Interviewer: How does an antibody hold a largely helical surface where arginines sit beside acidic side chains? That is the problem on this copper-translocating P-type ATPase from Spongiibacteraceae.

The target sequence, possibly a single domain, is: MSASKRNTPSSVHNKTTLQLTILGMNCGACVGRITRALNELDGIDGVEINLAAKTADIIVNDADIDSDTIIAAIAEAGYQASPIALANHE

The starting antibody Fv is: VH: QVQLQQWGAGLLKPSETLSLTCAVYGGSLDNAFWSWIRQPPGKGLEWIGEIDQYGFTKYNPSLKSRVTMSVDTSKNQFSLKVSSVTAADTAVYFCARLDPTENALDVWGKGTTVTVSS VL: QSVLTQPPSASGTPGQRVSISCSGSSSNIGIKSVWWYQQLPGTAPKLLIFPNKKRPSGVPDRFSGSKSGTSASLAISGLRSEDEADYYCAARDSSLKAVVFGTGTKVTVL

The predicted pose of the binder on its target:
């Protein structure tokens, strides 16, 4: 159950996934606004929003971007995000 | 292959309201942000603002008090108004699409020249 | 005053590499993706480089973008006469809550 012991992003092709719960995401318009807010950040490789579950899965390919930066971008868009514990199984 | 066609009055007097419209062809207003950008003669690009299909807007703070954007989903169009124009509003005005997944202003209209005389 | 600063001009001879800098801040380039646009005389801007340093379909591979800290750079390798144009960087700014464009660089092919 432990998080990956080595979850350090690198300049190679290794990617990590950050999972967030998003409060205030109540409609379809929210998906586009949150998607744009995340994709404008440098170091984001992909964004998947689940409106029903109120979650986002974010693929990060830059070792220098951290979850606080991502959470702040969602706050700038008008929503509130919290990390979810990462489940690391294929 | 989304294409944008824009129009509006090209010659205004000071204090009038600039009004431009942009029509979207080959796609819908859905799942995008629709922007206006202007370029004074011989100068650089200035972002005016953006709107989505639900009317959610963001405006350049330097213009916010004079700018209104609107969307008409039934006509697949979006519009710009700039009130109380002066000579400083003389520019070529472009409409453009921002794709939120690619995060890019990737489709642009051809531009409308607006001149404010006195 | 412009938030993103570019040199006003750059030049090279055919075949050379030209680089255009774009200086920003922690509220824009420091945390946001950078776009690059080419504007030929009398035309609308054309997207050259968008997030993740991808090139749109139809953009030659001799155009490339890079970013370090609060600055970005566009490189044009194998300079050709058709590359003579104005070039703009752009990014969102979290303090202004707006898109900001760079001051623009006129590239001249000698």
């Amino acid at each position: 159950m432990s998080a990956s012991k080595r979850n350090t992003p690198s300049s190679v092709h290794n990617k990590t996934t950050l999972q967030l719960t998003i409060l205030g995401m109540n409609c379809g318009a929210c998906v586009g606004r949150i998607t744009r807010a995340l994709n404008e950040l440098d170091g984001i490789d992909g964004v998947e929003i689940n409106l029903a579950a109120k979650t986002a899965d974010i693929i990060v390919n830059d070792a220098d971007i951290d979850s606080d930066t991502i959470i702040a971008a969602i706050a700038e868009a008008g929503y509130q995000a919290s990390p979810i514990a990462l489940a690391n199984h294929e | 292959q989304v294409q944008l066609q824009q129009w509006g009055a090209g010659l205004l007097k000071p204090s009038e309201t600039l009004s431009l419209t942009c029509a979207v062809y080959g796609g819908s207003l859905d799942n995008a942000f629709w922007s206006w950008i202007r370029q004074p003669p011989g100068k650089g690009l200035e972002w005016i603002g953006e709107i989505d299909q639900y009317g959610f807007t963001k405006y350049n703070p330097s213009l916010k008090s004079r700018v209104t954007m609107s969307v008409d989903t039934s006509k697949n169009q979006f519009s710009l108004k700039v009130s109380s124009v002066t000579a400083a509003d003389t520019a070529v005005y472009f409409c453009a699409r921002l794709d939120p997944t690619e995060n890019a202003l990737d489709v642009w209209g051809k531009g409308t020249t607006v001149t404010v005389s006195s | 005053q412009s938030v993103l600063t570019q040199p006003p001009s750059a030049s090279g001879t055919p075949g050379q590499r030209v680089s255009i800098s774009c200086s920003g801040s922690s509220s824009n380039i420091g945390i946001k993706s950078v776009w690059w646009y080419q504007q030929l005389p009398g035309t609308a801007p054309k997207l050259l480089i968008f997030p993740n340093k991808k090139r749109p379909s139809g953009v030659p591979d001799r155009f490339s973008g890079s970013k370090s800290g609060t600055s970005a750079s566009l490189a044009i390798s194998g300079l050709r006469s058709e590359d003579e144009a104005d070039y703009y960087c752009a990014a969102r700014d979290s303090s202004l809550k707006a898109v900001v464009f760079g001051t623009g660089t006129k590239v001249t092919v000698l």

Designer: It has to answer both charges. Heavy Glu50 and Asp52 form salt bridges with target Arg36 and Arg33 respectively, while heavy Phe33 lies against both. Basic light-chain residues meet target Glu40, Asp42 and Glu76. Numbering runs sequentially along each chain. All structures and binding effects here are computed predictions, not experimental observations.

Interviewer: What happens with heavy glutamate 50 to arginine plus heavy phenylalanine 56 to tyrosine?

Designer: Predicted affinity is far lower, and no reliable bound structure emerges. In the parent, heavy Glu50 pairs with target Arg36 and heavy Phe56 rests against target Arg33. Putting arginine opposite arginine is the likelier trouble, though the two substitutions are not separated.

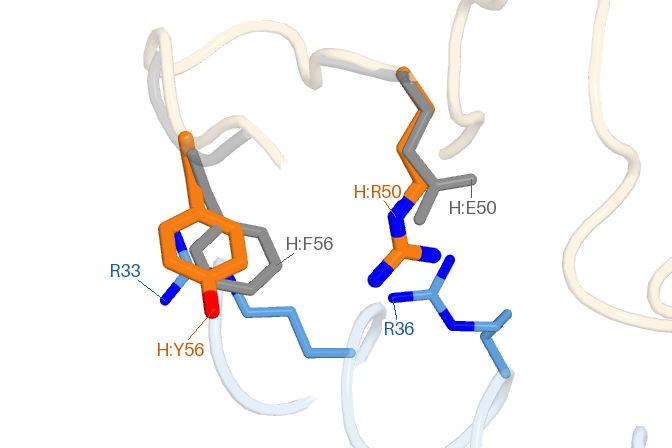
Heavy glutamate 50 to arginine and phenylalanine 56 to tyrosine are overlaid on the parent's pose, with old side chains gray, new ones orange, and target Arg33 and Arg36 blue. Dashes in these pictures mark polar contacts in a single prediction; only those that persist from model to model count as bonds in the text.

Interviewer: And light serine 94 to glycine?

Designer: It is predicted to be tolerated, with no gain. This CDR-L3 position only grazes target Glu76 either way, so the hydroxyl seems to add little here.

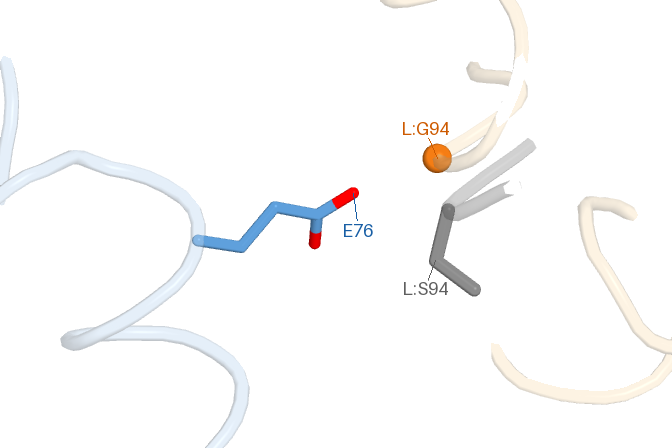
Light serine 94 to glycine is shown with target Glu76.

Interviewer: What about heavy proline 100 to phenylalanine, light lysine 32 to tyrosine and light proline 51 to arginine?

Designer: Predicted affinity is about the same, so the parent stays. Heavy Phe100 keeps target Arg36 and reaches Gly32, but loses a backbone hydrogen bond to target Asn39. Light Tyr32 lies against target Glu40 and Leu41, giving up salt bridges to Glu40 and Glu76. Light Arg51 just brushes target Asn39 and Ile44. Gains and losses may cancel.

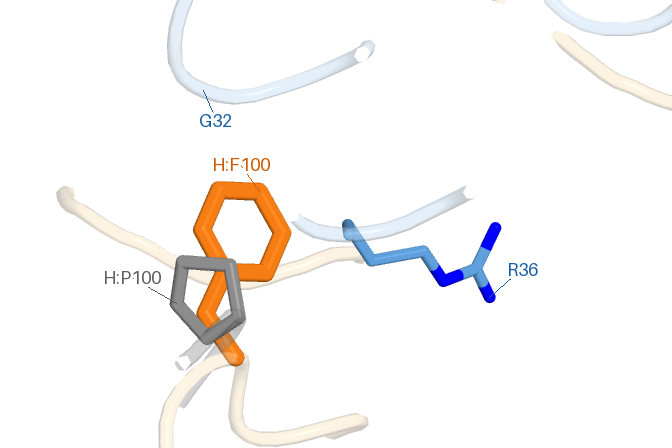
Heavy proline 100 to phenylalanine appears with target Gly32 and Arg36.

Interviewer: How does heavy phenylalanine 56 to glutamate fare?

Designer: The prediction is essentially unchanged. Glutamate leans on target Arg33 as the ring does, without forming a salt bridge. This CDR-H2 position apparently does not require an aromatic side chain.

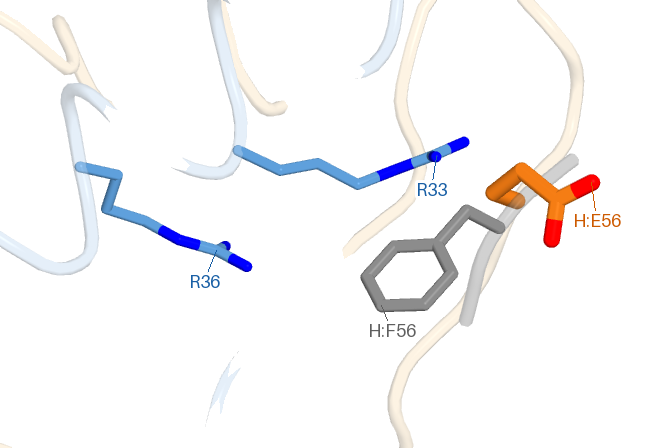
Heavy phenylalanine 56 to glutamate is drawn with target Arg33 and Arg36.

Interviewer: Take heavy phenylalanine 33 to lysine, heavy leucine 98 to isoleucine and light aspartate 93 to serine.

Designer: That design is predicted to be severely damaging, leaving the binding geometry uncertain. In the parent, heavy Phe33 covers target Gly32, Arg33 and Arg36, heavy Leu98 touches target Arg36, and light Asp93 has no consistent contact. A lysine beside two arginines plausibly repels them, but the other substitutions may contribute.

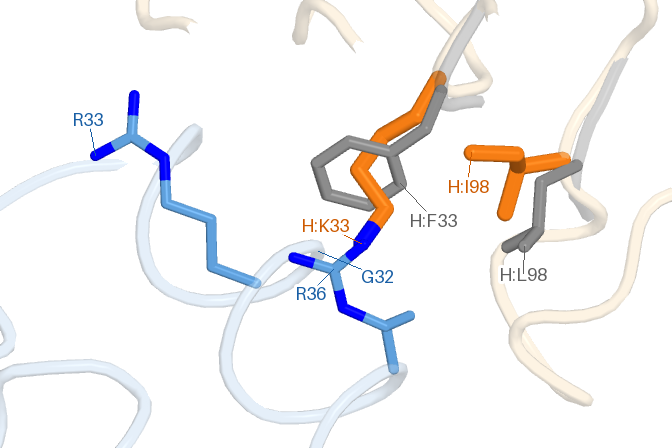
Heavy phenylalanine 33 to lysine and leucine 98 to isoleucine are overlaid on the parent's pose beside target Gly32, Arg33 and Arg36.

Interviewer: And heavy proline 100 to leucine with light serine 94 to aspartate?

Designer: The pair is predicted to be tolerated but is not kept. Heavy Leu100 retains proline's contacts and adds target Gly32. Light Asp94, where serine grazes target Glu76, brings negative charge near target Glu40, perhaps offsetting the extra packing.

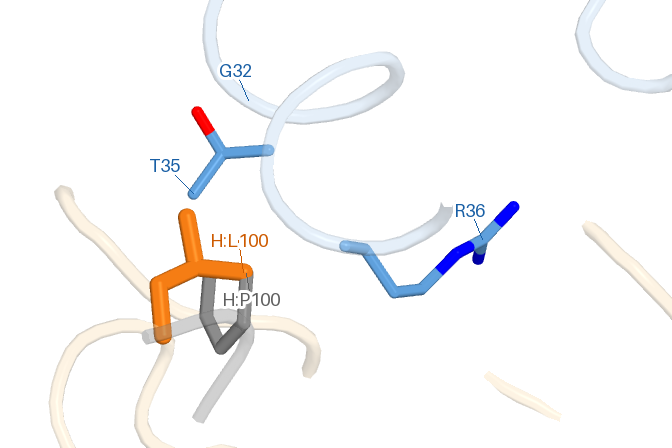
Heavy proline 100 to leucine is shown with target Gly32, Thr35 and Arg36.

Interviewer: What of heavy proline 100 to valine with light serine 33 to asparagine?

Designer: Predicted affinity is higher, and this becomes the parent. Heavy Val100 shifts its packing from target Arg36 to Gly32 and Thr35, keeping the backbone bond to Asn39. Light Asn33, like serine, bonds to the backbone of target Glu40 and Leu41, but also reaches that of Asn39 and rests against Glu40. Light Asn52 gains a hydrogen bond to target Asp42. The longer amide may suit this exposed backbone, although either substitution could carry the gain.

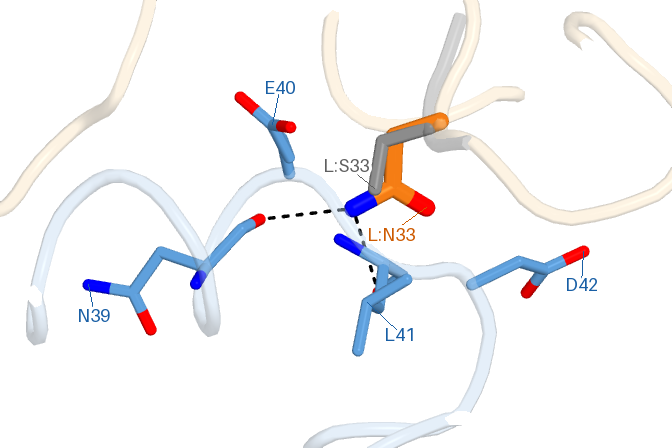
Light serine 33 to asparagine appears with target Asn39, Glu40, Leu41 and Asp42.

Interviewer: What does heavy phenylalanine 33 to isoleucine do?

Designer: It is predicted to be damaging. The CDR-H1 ring spans target Arg33 and Arg36, whereas isoleucine reaches only Arg36. Heavy Val100 also loses its hold on target Gly32, Thr35 and Asn39. A flat aromatic face probably suits arginines better than a branched aliphatic group does.

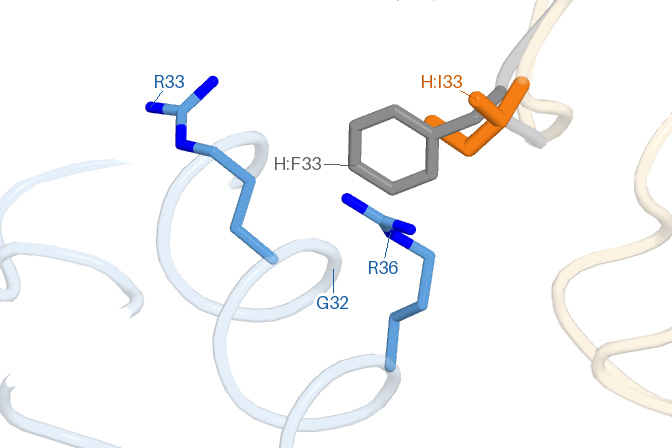
Heavy phenylalanine 33 to isoleucine is drawn with target Gly32, Arg33 and Arg36.

Interviewer: And heavy valine 100 to serine with light asparagine 33 to aspartate?

Designer: Predicted affinity is much lower, with no dependable complex to inspect. Serine offers less surface than valine for target Gly32 and Thr35. Aspartate's side chain cannot donate hydrogen bonds to the target backbone as asparagine's can, and would sit near target Glu40. Either could explain the loss.

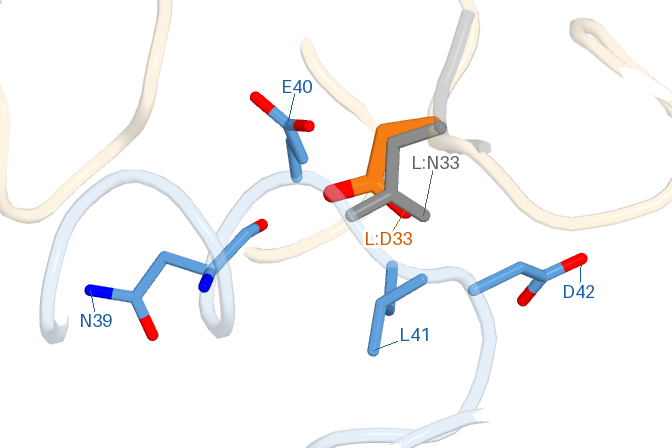
Light asparagine 33 to aspartate is overlaid on the parent's pose beside target Asn39, Glu40, Leu41 and Asp42.

Interviewer: Consider heavy phenylalanine 33 to valine with light asparagine 52 to proline.

Designer: Together they are predicted to be damaging. Heavy Val33 keeps target Arg36 but loses Arg33, and heavy Val100 again loses its contacts, echoing the isoleucine design. Light Pro52 also forfeits the hydrogen bond to target Asp42, so the cost may be shared.

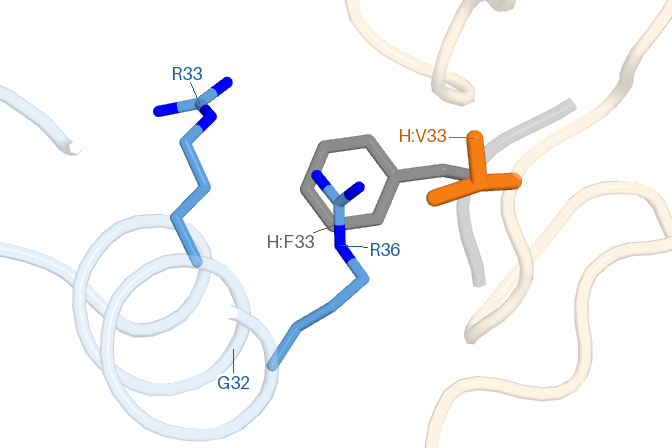
Heavy phenylalanine 33 to valine is shown with target Gly32, Arg33 and Arg36.

Interviewer: How about heavy valine 100 to lysine, heavy asparagine 103 to threonine and light lysine 32 to alanine?

Designer: Predicted affinity is lower. Heavy Lys100 only skims target Gly32 and Asn39, where valine sits closely. Heavy Thr103 still touches target Asn39 and Glu40 but drops the bond to the Asn39 backbone. Light Ala32 loses close packing and the salt bridge with target Glu40. No single loss can be assigned the blame.

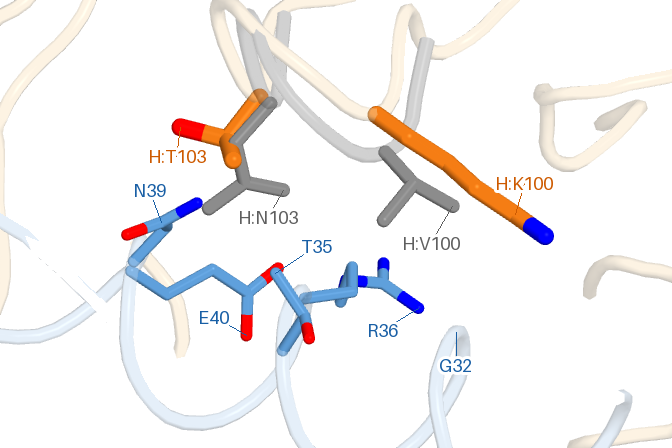
Heavy asparagine 103 to threonine and valine 100 to lysine appear with target Gly32, Thr35, Arg36, Asn39 and Glu40.

Interviewer: And heavy asparagine 103 to proline?

Designer: This is predicted to be strongly advantageous and is carried forward. Proline gives up the hydrogen bond to the target Asn39 backbone but nestles against Arg36 as well as Asn39 and Glu40. Heavy Leu98 also gains contact with target Arg36. The ring may fit the helix surface while stiffening CDR-H3. Light Lys32 loses its salt bridge to target Glu40, so neither polar bond seems essential.

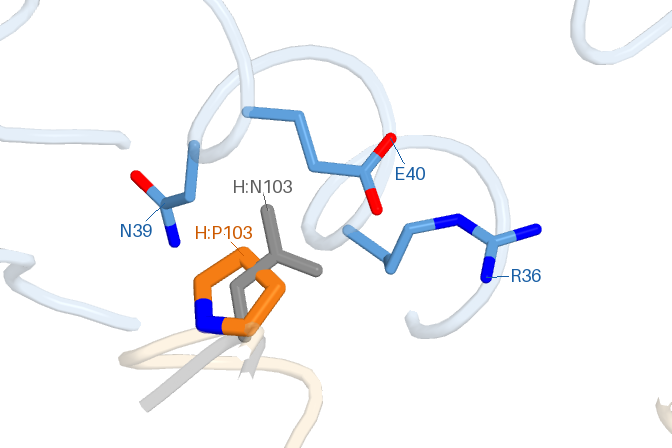
Heavy asparagine 103 to proline is drawn with target Arg36, Asn39 and Glu40.

Interviewer: What follows from heavy tyrosine 54 to asparagine, heavy valine 100 to tryptophan and light isoleucine 31 to leucine?

Designer: They are predicted to be tolerated, and the parent stands. Heavy Asn54 still touches target Ala29, and light Leu31 preserves the backbone pairing with target Asp42, which needs no particular side-chain group. Heavy Trp100 keeps target Gly32 but loses Arg36 and Asn39, so its bulk brings no evident benefit.

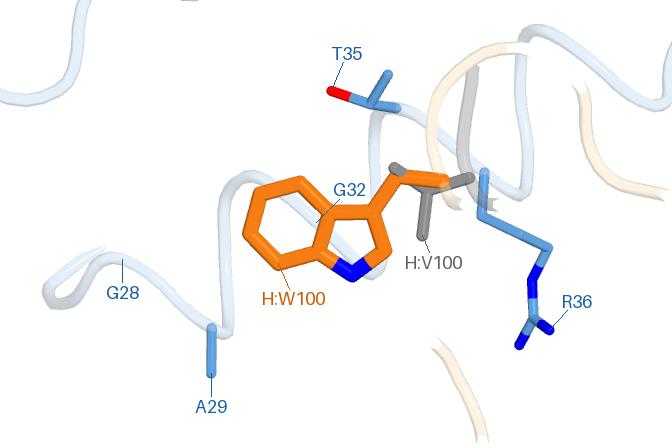
Heavy valine 100 to tryptophan is shown with target Gly28, Ala29, Gly32, Thr35 and Arg36.

Interviewer: And heavy tyrosine 54 to serine, heavy threonine 101 to isoleucine and light proline 51 to arginine?

Designer: Predicted affinity is higher, making this the parent. Heavy Ser54 exchanges packing against target Ala29 for a hydrogen bond to Arg33. Heavy Ile101 keeps the backbone bond to target Asn39. Light Arg51 bonds to the backbone of target Ile44, where proline makes no lasting contact, and light Trp35 now meets target Glu40. The new hydrogen bonds may help, but light Arg51 also appears in an earlier neutral design, so credit belongs to the set.

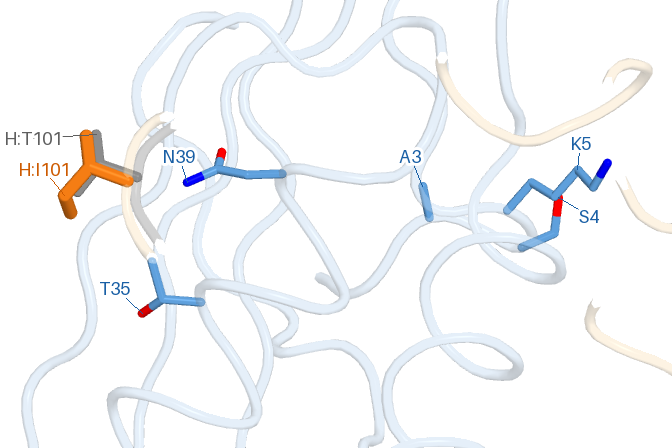
Heavy threonine 101 to isoleucine appears with target Ala3, Ser4, Lys5, Thr35 and Asn39.

Interviewer: What about heavy serine 54 to threonine?

Designer: Predicted affinity holds level, so serine stays. Both residues hydrogen-bond to target Arg33, suggesting there is room for the extra methyl, although heavy Val100 loses its backbone bond to target Asn39.

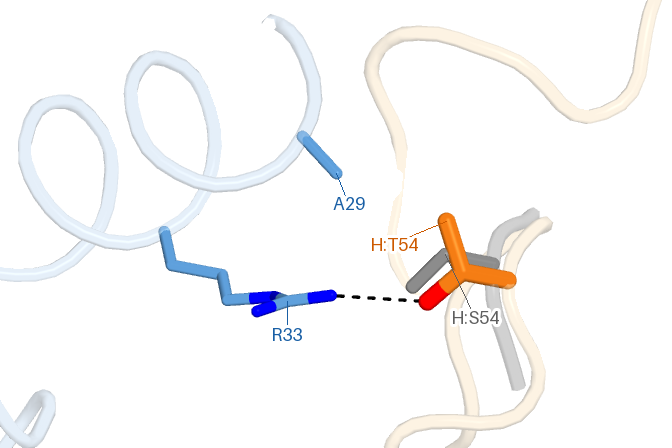
Heavy serine 54 to threonine is drawn with target Ala29 and Arg33.

Interviewer: Which design ranks highest overall?

Designer: The one carrying heavy Ser54, Val100, Ile101 and Pro103 with light Asn33 and Arg51. Its predicted affinity is far higher than the start's, and its interface is modelled with confidence.

Its sequence is: VH: QVQLQQWGAGLLKPSETLSLTCAVYGGSLDNAFWSWIRQPPGKGLEWIGEIDQSGFTKYNPSLKSRVTMSVDTSKNQFSLKVSSVTAADTAVYFCARLDVIEPALDVWGKGTTVTVSS VL: QSVLTQPPSASGTPGQRVSISCSGSSSNIGIKNVWWYQQLPGTAPKLLIFRNKKRPSGVPDRFSGSKSGTSASLAISGLRSEDEADYYCAARDSSLKAVVFGTGTKVTVL

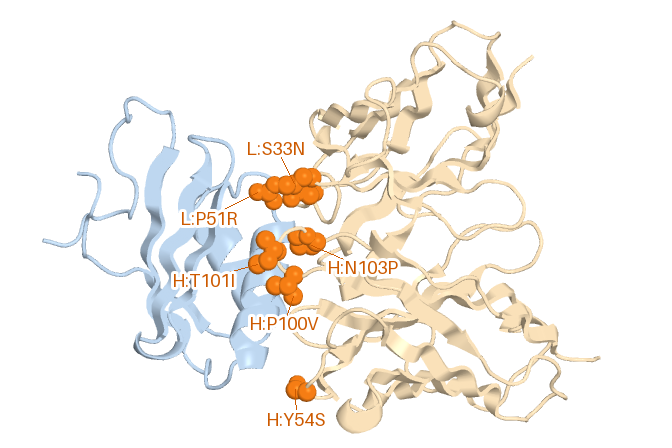
The whole final complex shows the target in pale blue and the binder in pale orange, with side chains that differ from the start as orange spheres.

Interviewer: So what does this target want from a binder?

Designer: Around target Arg33 and Arg36, the predictions favor an aromatic ring at heavy 33, with acids retained at heavy 50 and 52. Along the helix they favor proline at heavy 103, the clearest single gain, and a nonpolar residue at heavy 100, where valine suffices. Evidence from combined substitutions supports a small hydroxyl residue at heavy 54 and hydrogen-bond donors at light 33, 51 and 52, facing target Asn39 through Ile44. Heavy 56 and light 31 and 94 look more permissive.

The predictions disfavor branched aliphatic residues at heavy 33. With less certainty about individual causes, they also argue against positive charge at heavy 33 or 50, serine or lysine at heavy 100, and an acid at light 33.